# Reading a minibinder's interface, mutant by mutant

We start with a 68-residue minibinder that lays its first helix, and the loop after it, against the target: an Activator of Hsp90 ATPase homologue 1/2-like C-terminal domain-containing protein from Pseudomonadota. Every structure and outcome here is a computed prediction, untested by experiment.

The target: MRSGAMSCRPSPMKSTNRWSKTMPEPVVKTIDVPCDQATAFRIFTQNMDAWWPKDRHSISAKTGDTARSVSMEPRAGGVVTEIGHDGTHHHWGSVREYEPNARLSLLWHINLPAEQATLVDIAFEPQETGTRVTLRHHGWEAMGDAAQTMRDGYESGWVGVFETAFAEACRAEAA

The starting design: DNRMRVTYFIEKLDGSIKEIEIESDRPLSDERIRSLARILLSGLREGEKVSPNYRVRIEGDRAYVEPV

Predicted structure:
Amino acid sequence: MRSGAMSCRPSPMKSTNRWSKTMPEPVVKTIDVPCDQATAFRIFTQNMDAWWPKDRHSISAKTGDTARSVSMEPRAGGVVTEIGHDGTHHHWGSVREYEPNARLSLLWHINLPAEQATLVDIAFEPQETGTRVTLRHHGWEAMGDAAQTMRDGYESGWVGVFETAFAEACRAEAA
Amino acid sequence: DNRMRVTYFIEKLDGSIKEIEIESDRPLSDERIRSLARILLSGLREGEKVSPNYRVRIEGDRAYVEPV
């Protein structure tokens, strides 16, 4: 068993010791949208069904179908639910912290037991014109040995969901 | 050291195979290999479609995620 060069990849992913929990960095996405803080917050929390790409980013989509709806109960303890193409209810997560118009924190466990939840934080900061919205997806230790793979997938997935679909919904509202 | 690599072969609906390699700092039981499969499937990328009914067939350090 020769190993010295086994990890000779050019990517020194971690600079910590081998046995520490060397977890991936958070996914962080920041956008500026042209609507005010309350409107952006409402679109995110109360209009998910209208903007979420249900044909691509849903449990139903992973089998080639389109979710019937995606919604969030907009309050602490609220549930994020997909009603699948076949009528099955799927819980994606729940609202951990809820500060109206300003921020929320989600326990996120789509297609996983709730005990394996990661954290998605969304903050809404008013700007001179519009609102700056920051999404931070972290808590990758819940994913264990799959953490880097999952983090990389969400880094890509939030482009379509957050930076594209949500941002477009905000722009459409402001028009 | 006791590092273990498991290669997952995930059969997608279009018949193609996605390979994902996982490295663990300790040996993985079959139960853990199955648990990791669930996690990996939950994170498949946009456009990657799999059967809703699948099995995980484990052969040494290889895990095959196949339609039932």
């Amino acid at each position: 068993m020769r190993s010295g060069a086994m990890s000779c990849r050019p990517s020194p992913m971690k600079s910590t010791n081998r046995w520490s929990k060397t977890m991936p960095e958070p996914v962080v996405k920041t956008i500026d949208v042209p609507c005010d803080q309350a409107t952006a917050f409402r679109i995110f929390t109360q209009n998910m069904d209208a903007w979420w790409p249900k044909d691509r980013h849903s449990i139903s989509a992973k089998t080639g179908d389109t979710a019937r709806s995606v919604s969030m109960e907009p309050r602490a303890g609220g549930v994020v639910t997909e009603i699948g193409h076949d009528g099955t209810h799927h819980h994606w997560g729940s609202v951990r912290e809820y500060e109206p118009n300003a921020r929320l924190s989600l326990l996120w466990h789509i297609n996983l037991p709730a005990e394996q939840a990661t954290l998605v934080d969304i903050a809404f900061e008013p700007q001179e014109t519009g609102t700056r919205v920051t999404l931070r997806h972290h808590g990758w230790e819940a994913m264990g040995d799959a953490a880097q793979t999952m983090r990389d997938g969400y880094e890509s997935g939030w482009v379509g969901v957050f930076e594209t679909a949500f941002a477009e919904a905000c722009r459409a509202e402001a028009a | 050291d006791n590092r273990m690599r498991v290669t997952y072969f995930i059969e997608k609906l279009d018949g193609s195979i996605k390979e994902i390699e996982i490295e663990s700092d300790r040996p993985l039981s079959d139960e853990r290999i199955r648990s990791l499969a669930r996690i990996l499937l939950s994170g498949l990328r946009e456009g990657e479609k799999v059967s809703p009914n699948y099995r995980v067939r484990i052969e040494g350090d290889r895990a095959y995620v196949e339609p039932v």

On the binder's helix, Ile39 and Leu40 meet a largely nonpolar target patch that includes Met143, Ala146, Thr149 and Met150, while Ser42 rests against the target's Asn111 and Leu112. In the binder's loop, Leu44 and Val50 make backbone hydrogen bonds with the target's Lys62, and Glu46 forms a salt bridge with the target's Arg56. The binder's Ile22, Ser24 and Leu36 gather around the target's Asp145.

All mutations are in the binder. Each mutant is made from, and compared with, the best design so far, which we call the parent sequence.

## 1. E11T

E11T replaces Glu11, a first-strand residue with no lasting target contact. It is predicted to make the design bind far worse, so the parent sequence stands. The mutant has no reliable placement on the target, and the contacts do not explain why.

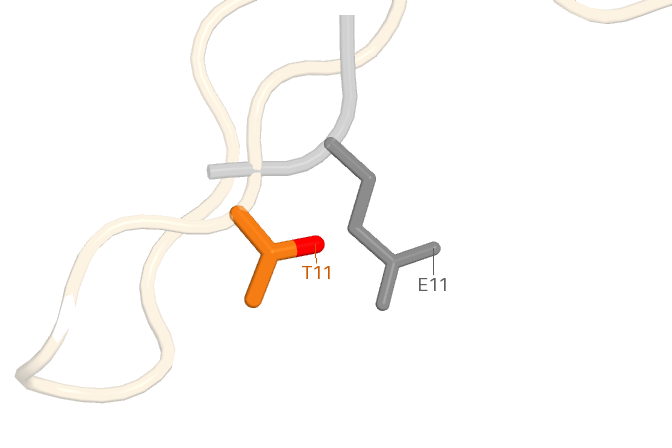
E11T is overlaid on the parent's pose, old side chain gray and new orange, with no target residue (blue in other close-ups) near enough to draw. Dashes in these pictures mark polar contacts in a single prediction; a bond that most other predictions lack is treated as absent in the text.

## 2. S42N

S42N changes the helix serine lying against the target's Asn111 and Leu112. After this mutation, the binder is expected to bind more loosely, and we keep serine. No dependable pose emerges. Perhaps asparagine's larger amide is hard to fit so close to the target's loop.

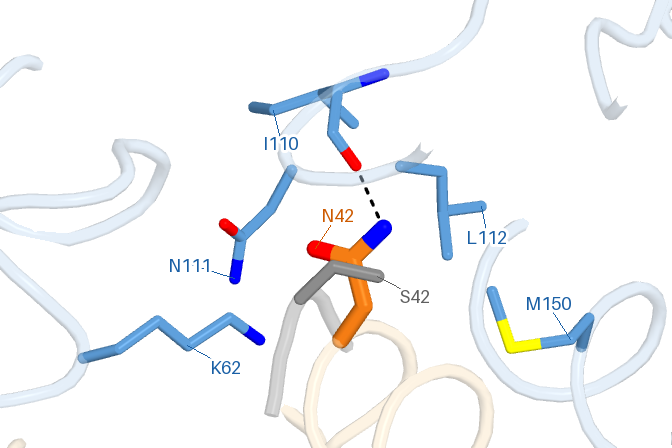
S42N appears with the target's Lys62, Ile110, Asn111, Leu112 and Met150.

## 3. S42W and L44E

S42W changes that same serine, while L44E changes the loop leucine that hydrogen-bonds to the target's Lys62. Together they leave the predicted hold far looser, and neither is kept. The binder's position becomes uncertain. Tryptophan's bulk would fit our suspicion that position 42 is cramped, but the new charge at 44 could also be responsible.

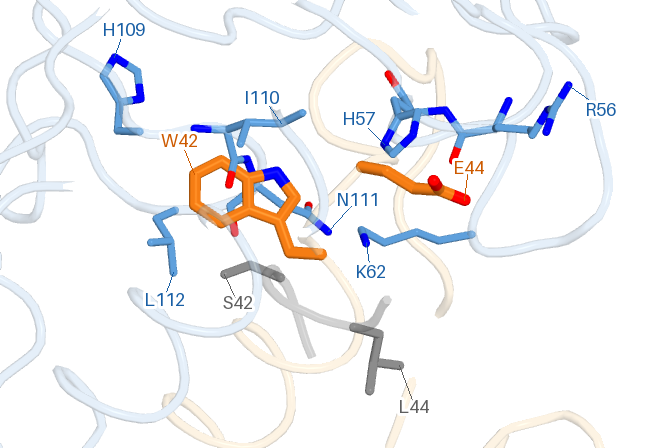
S42W and L44E are overlaid on the parent's pose, near target residues including Arg56, Lys62, Asn111 and Leu112.

## 4. K49Y

Further along the binder's loop, Lys49 leans on the target's Lys62 and Gly64. K49Y makes the modelled binding much worse, so lysine stays. We get no trustworthy pose, though one guess is that a rigid ring cannot follow this surface as a flexible lysine can.

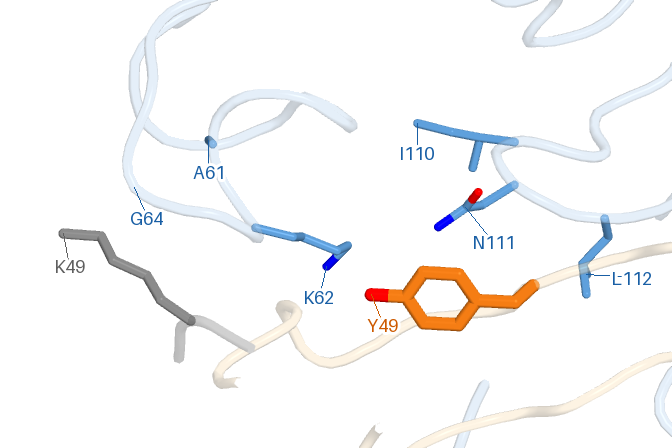
K49Y is overlaid on the parent's pose, near target residues including Ala61, Lys62 and Gly64.

## 5. S29T and R62K

S29T falls in a binder loop and R62K in the binder's fourth strand, and neither old residue keeps contact with the target. After these mutations, the binder is expected to bind tighter, and this becomes the parent sequence. Neither new residue holds on to the target either. The benefit may come through the binder's own fold, and we cannot assign it to one mutation.

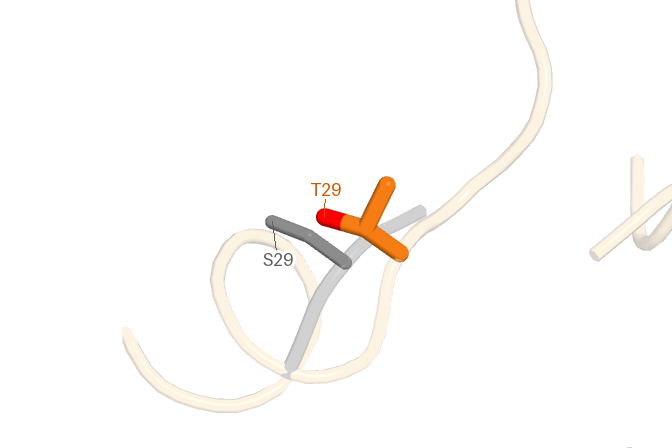
S29T is shown with no target residue close enough to draw.

## 6. I39A

I39A trims the helix isoleucine that, in our new parent, nestles among the target's Gln116, Met143, Ala146 and Met150. It leaves the computed hold far looser and is dropped. The mutant finds no convincing pose. Alanine's lone methyl group probably leaves too much of this nonpolar patch uncovered.

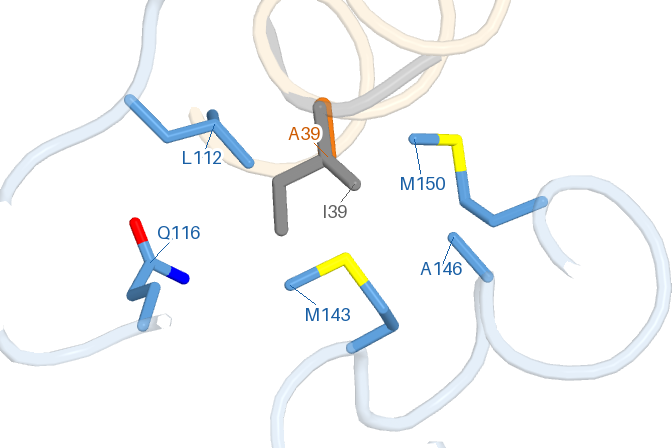
I39A is overlaid on the parent's pose, with the target's Leu112, Gln116, Met143, Ala146 and Met150.

## 7. L36M and L40M

On the binder's helix, Leu36 touches the target's Asp145 and Ala146, and Leu40 touches its Ala146 and Thr149. L36M and L40M together make predicted binding far worse, so both leucines remain. The pose is now unreliable. Methionine is also nonpolar, but unbranched and more flexible, which suggests that shape matters at one or both positions.

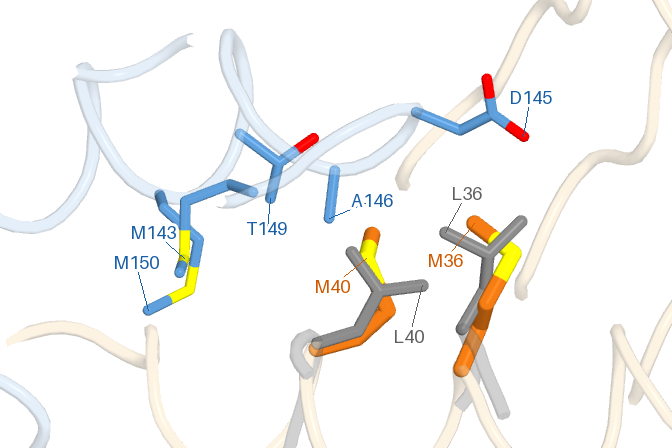
L36M and L40M appear with the target's Met143, Asp145, Ala146, Thr149 and Met150.

## 8. I39V

I39V returns us to the isoleucine facing the target's Gln116, Met143, Ala146 and Met150. After this mutation, the binder is expected to bind about as before, and the parent sequence is unchanged. The pose shifts, and valine trades the target's Gln116 for Leu112 while keeping the other partners. Its branched side chain apparently supplies enough nonpolar bulk, where alanine's does not.

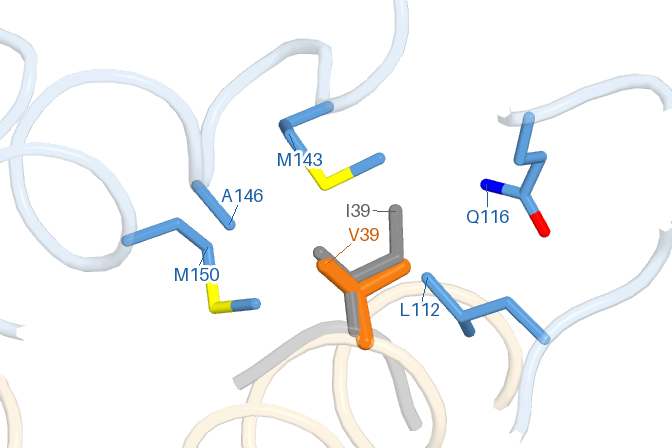
I39V appears with the target's Leu112, Gln116, Met143, Ala146 and Met150.

## 9. L44Y

L44Y puts an aromatic ring at the loop position that makes a backbone hydrogen bond with the target's Lys62. It leaves the modelled hold much looser, and we keep leucine. With the mutant's placement in doubt, we can only infer that this loop suits a moderate, nonpolar side chain. That would also fit the earlier mutant containing L44E.

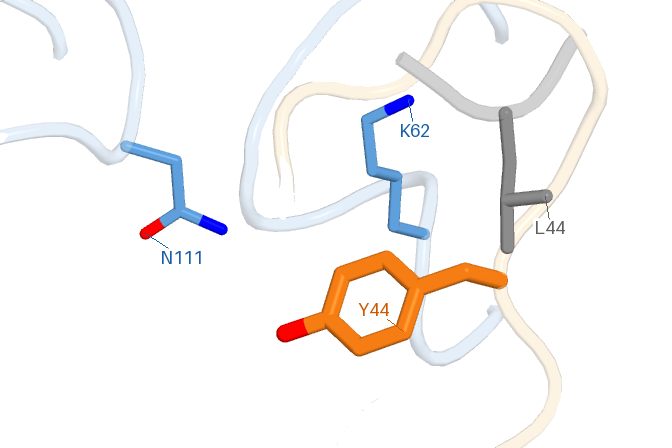
L44Y is overlaid on the parent's pose, beside the target's Lys62 and Asn111.

## 10. R38W

Arg38, on the binder's helix, lies against the target's Pro113. R38W is predicted to make the design bind far worse and is set aside. No clear binding arrangement emerges. Tryptophan often stacks well on proline, but here its broad ring may not fit where a slender arginine does.

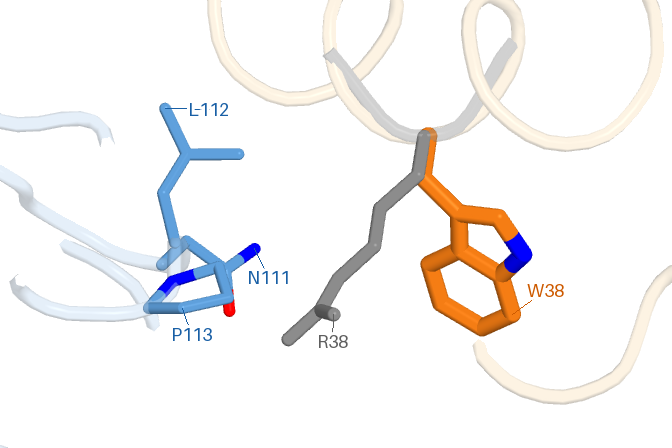
R38W is overlaid on the parent's pose, beside the target's Asn111, Leu112 and Pro113.

## 11. Y8I

Y8I replaces a first-strand tyrosine that has no persistent contact with the target. After this mutation, the binder is predicted to bind far tighter, giving us a new parent sequence. Ile8 has no regular target partner either, but the pose shifts, and the binder's Leu13 loses a contact with the target's Thr63. Isoleucine suits strands, so it may steady the fold behind the interface, although the contacts alone do not explain the gain.

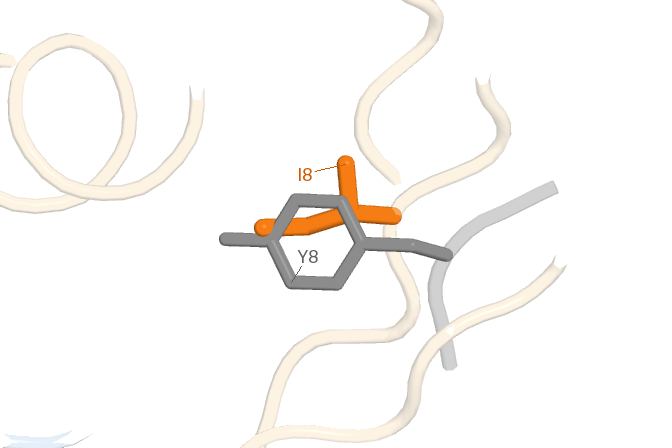
Y8I is shown with no target residue within drawing distance.

## 12. K18S and L40Q

K18S changes a second-strand lysine that just grazes the target's Met1, and L40Q changes the helix leucine against the target's Ala146 and Thr149. The pair leaves the predicted hold far looser and is discarded. The binder cannot be placed with confidence. A polar amide on the nonpolar patch is a plausible cause, but we never see either mutation alone.

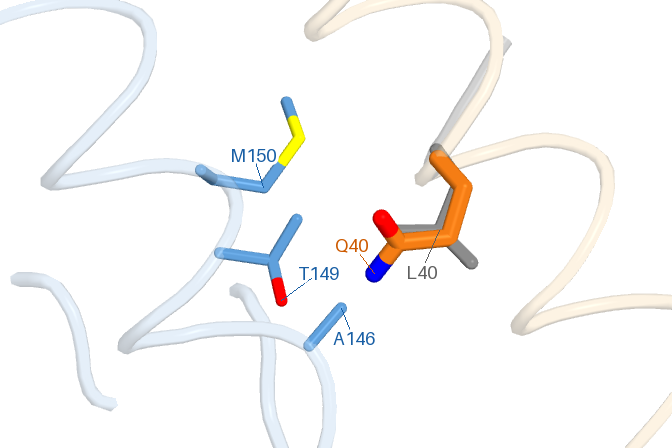
L40Q is overlaid on the parent's pose, with the target's Ala146, Thr149 and Met150.

## 13. E11T

E11T comes up again, now in a parent carrying Y8I, S29T and R62K, where Glu11 still lacks a lasting target contact. This time it makes little difference to predicted binding, and it is not carried forward. Thr11 finds no steady partner, while the binder's Ile39 picks up the target's Leu112. Compare the first mutant: a mutation's effect depends on its background, perhaps because this fold is more tolerant.

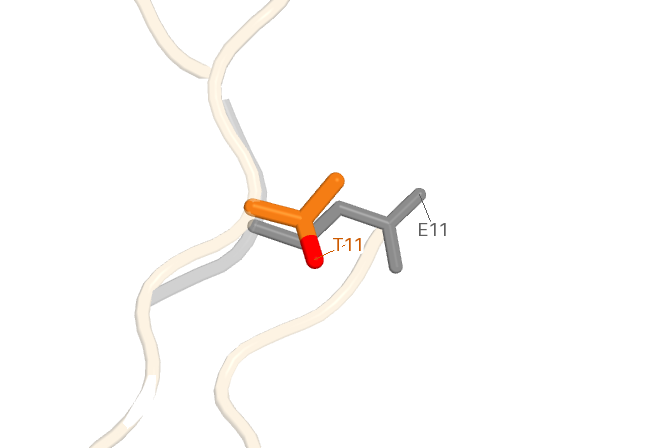
E11T is shown with no target residue near enough to include.

## 14. V50R

V50R alters the loop valine whose backbone hydrogen-bonds to the backbone of the target's Lys62. After this mutation, the binder is expected to bind far more loosely, so valine stays. The pose is unresolved. Arginine could make the same backbone bond, so its length, or its positive charge near that lysine, may be the trouble.

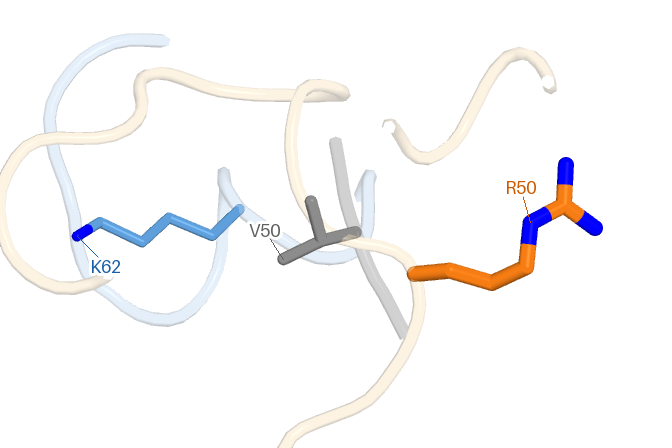
V50R appears beside the target's Lys62.

## 15. E21N

E21N removes the charge from a second-strand glutamate that forms a salt bridge with the target's Arg9. It leaves the computed hold much looser, and we keep glutamate. Asn21 has no stable target contact, and the pose shifts. The binder's Leu13 reaches the target's Thr63, and at the target's Lys62, the binder's Ser42 gains a backbone hydrogen bond while Leu44 loses its packing. The new contacts apparently cannot make up for the lost charge pair.

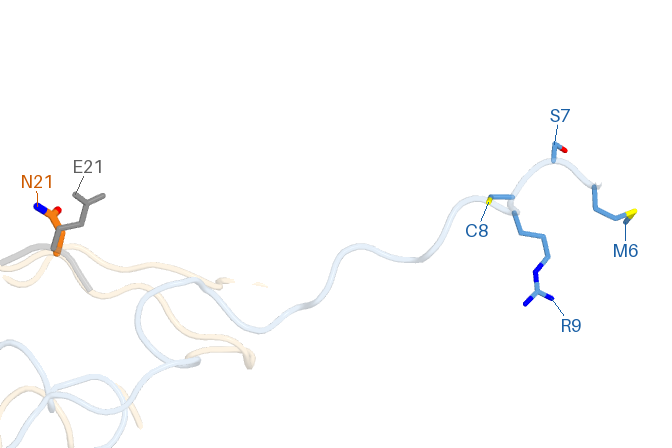
E21N appears with the target's Met6, Ser7, Cys8 and Arg9.

## 16. R45G

Arg45, in the loop after the binder's helix, only brushes the target's Asp152 and Gly153. R45G is predicted to make the design bind better, and it is kept. Gly45 makes no lasting target contact, but the binder's Leu13 regains the target's Thr63, and Leu44 gives up its backbone hydrogen bond to the target's Lys62. Glycine allows backbone angles that other residues resist, which may let the loop settle more comfortably.

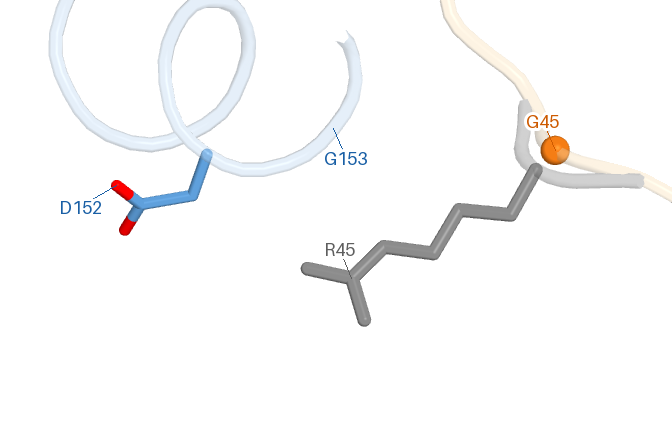
R45G appears with the target's Asp152 and Gly153.

## What this target wants

Our best design carries Y8I, S29T, R45G and R62K. It is predicted to bind far better than the starting design, and its interface is modelled with confidence.

The final sequence: DNRMRVTIFIEKLDGSIKEIEIESDRPLTDERIRSLARILLSGLGEGEKVSPNYRVRIEGDKAYVEPV

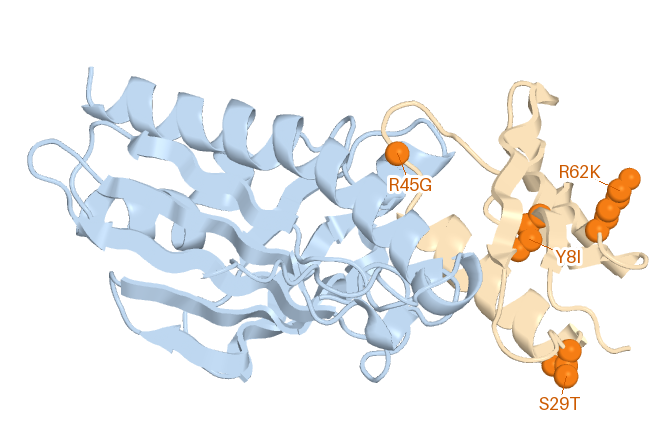
The final complex shows the target in pale blue and the binder in pale orange, with side chains changed from the start as orange spheres.

Notice that none of the four new residues steadily touches the target. The predictions favor preserving the contact surface while tuning the strands and loops that support it.

On the binder's helix, they favor branched nonpolar side chains facing the target's Met143, Ala146, Thr149 and Met150: leucines at 36 and 40, and isoleucine or valine at 39. Beside the target's loop from Asn111 to Pro113, they favor a small serine at 42 and a flexible arginine at 38. Around the target's Lys62, they favor the binder's Leu44, Lys49 and Val50, with glycine at 45.

They also favor keeping the binder's Glu21, although its pairing with the target's Arg9 is not among the final contacts. The final salt bridges join the binder's Glu46 and Arg32 to the target's Arg56 and Asp145, respectively, but no mutant tests them.

The predictions argue against shrinking binder position 39 to alanine, enlarging 42, placing large aromatic rings at 38, 44 or 49, and putting arginine at 50. On the evidence of paired mutations only, they also discourage methionines at 36 and 40, glutamine at 40 and glutamate at 44.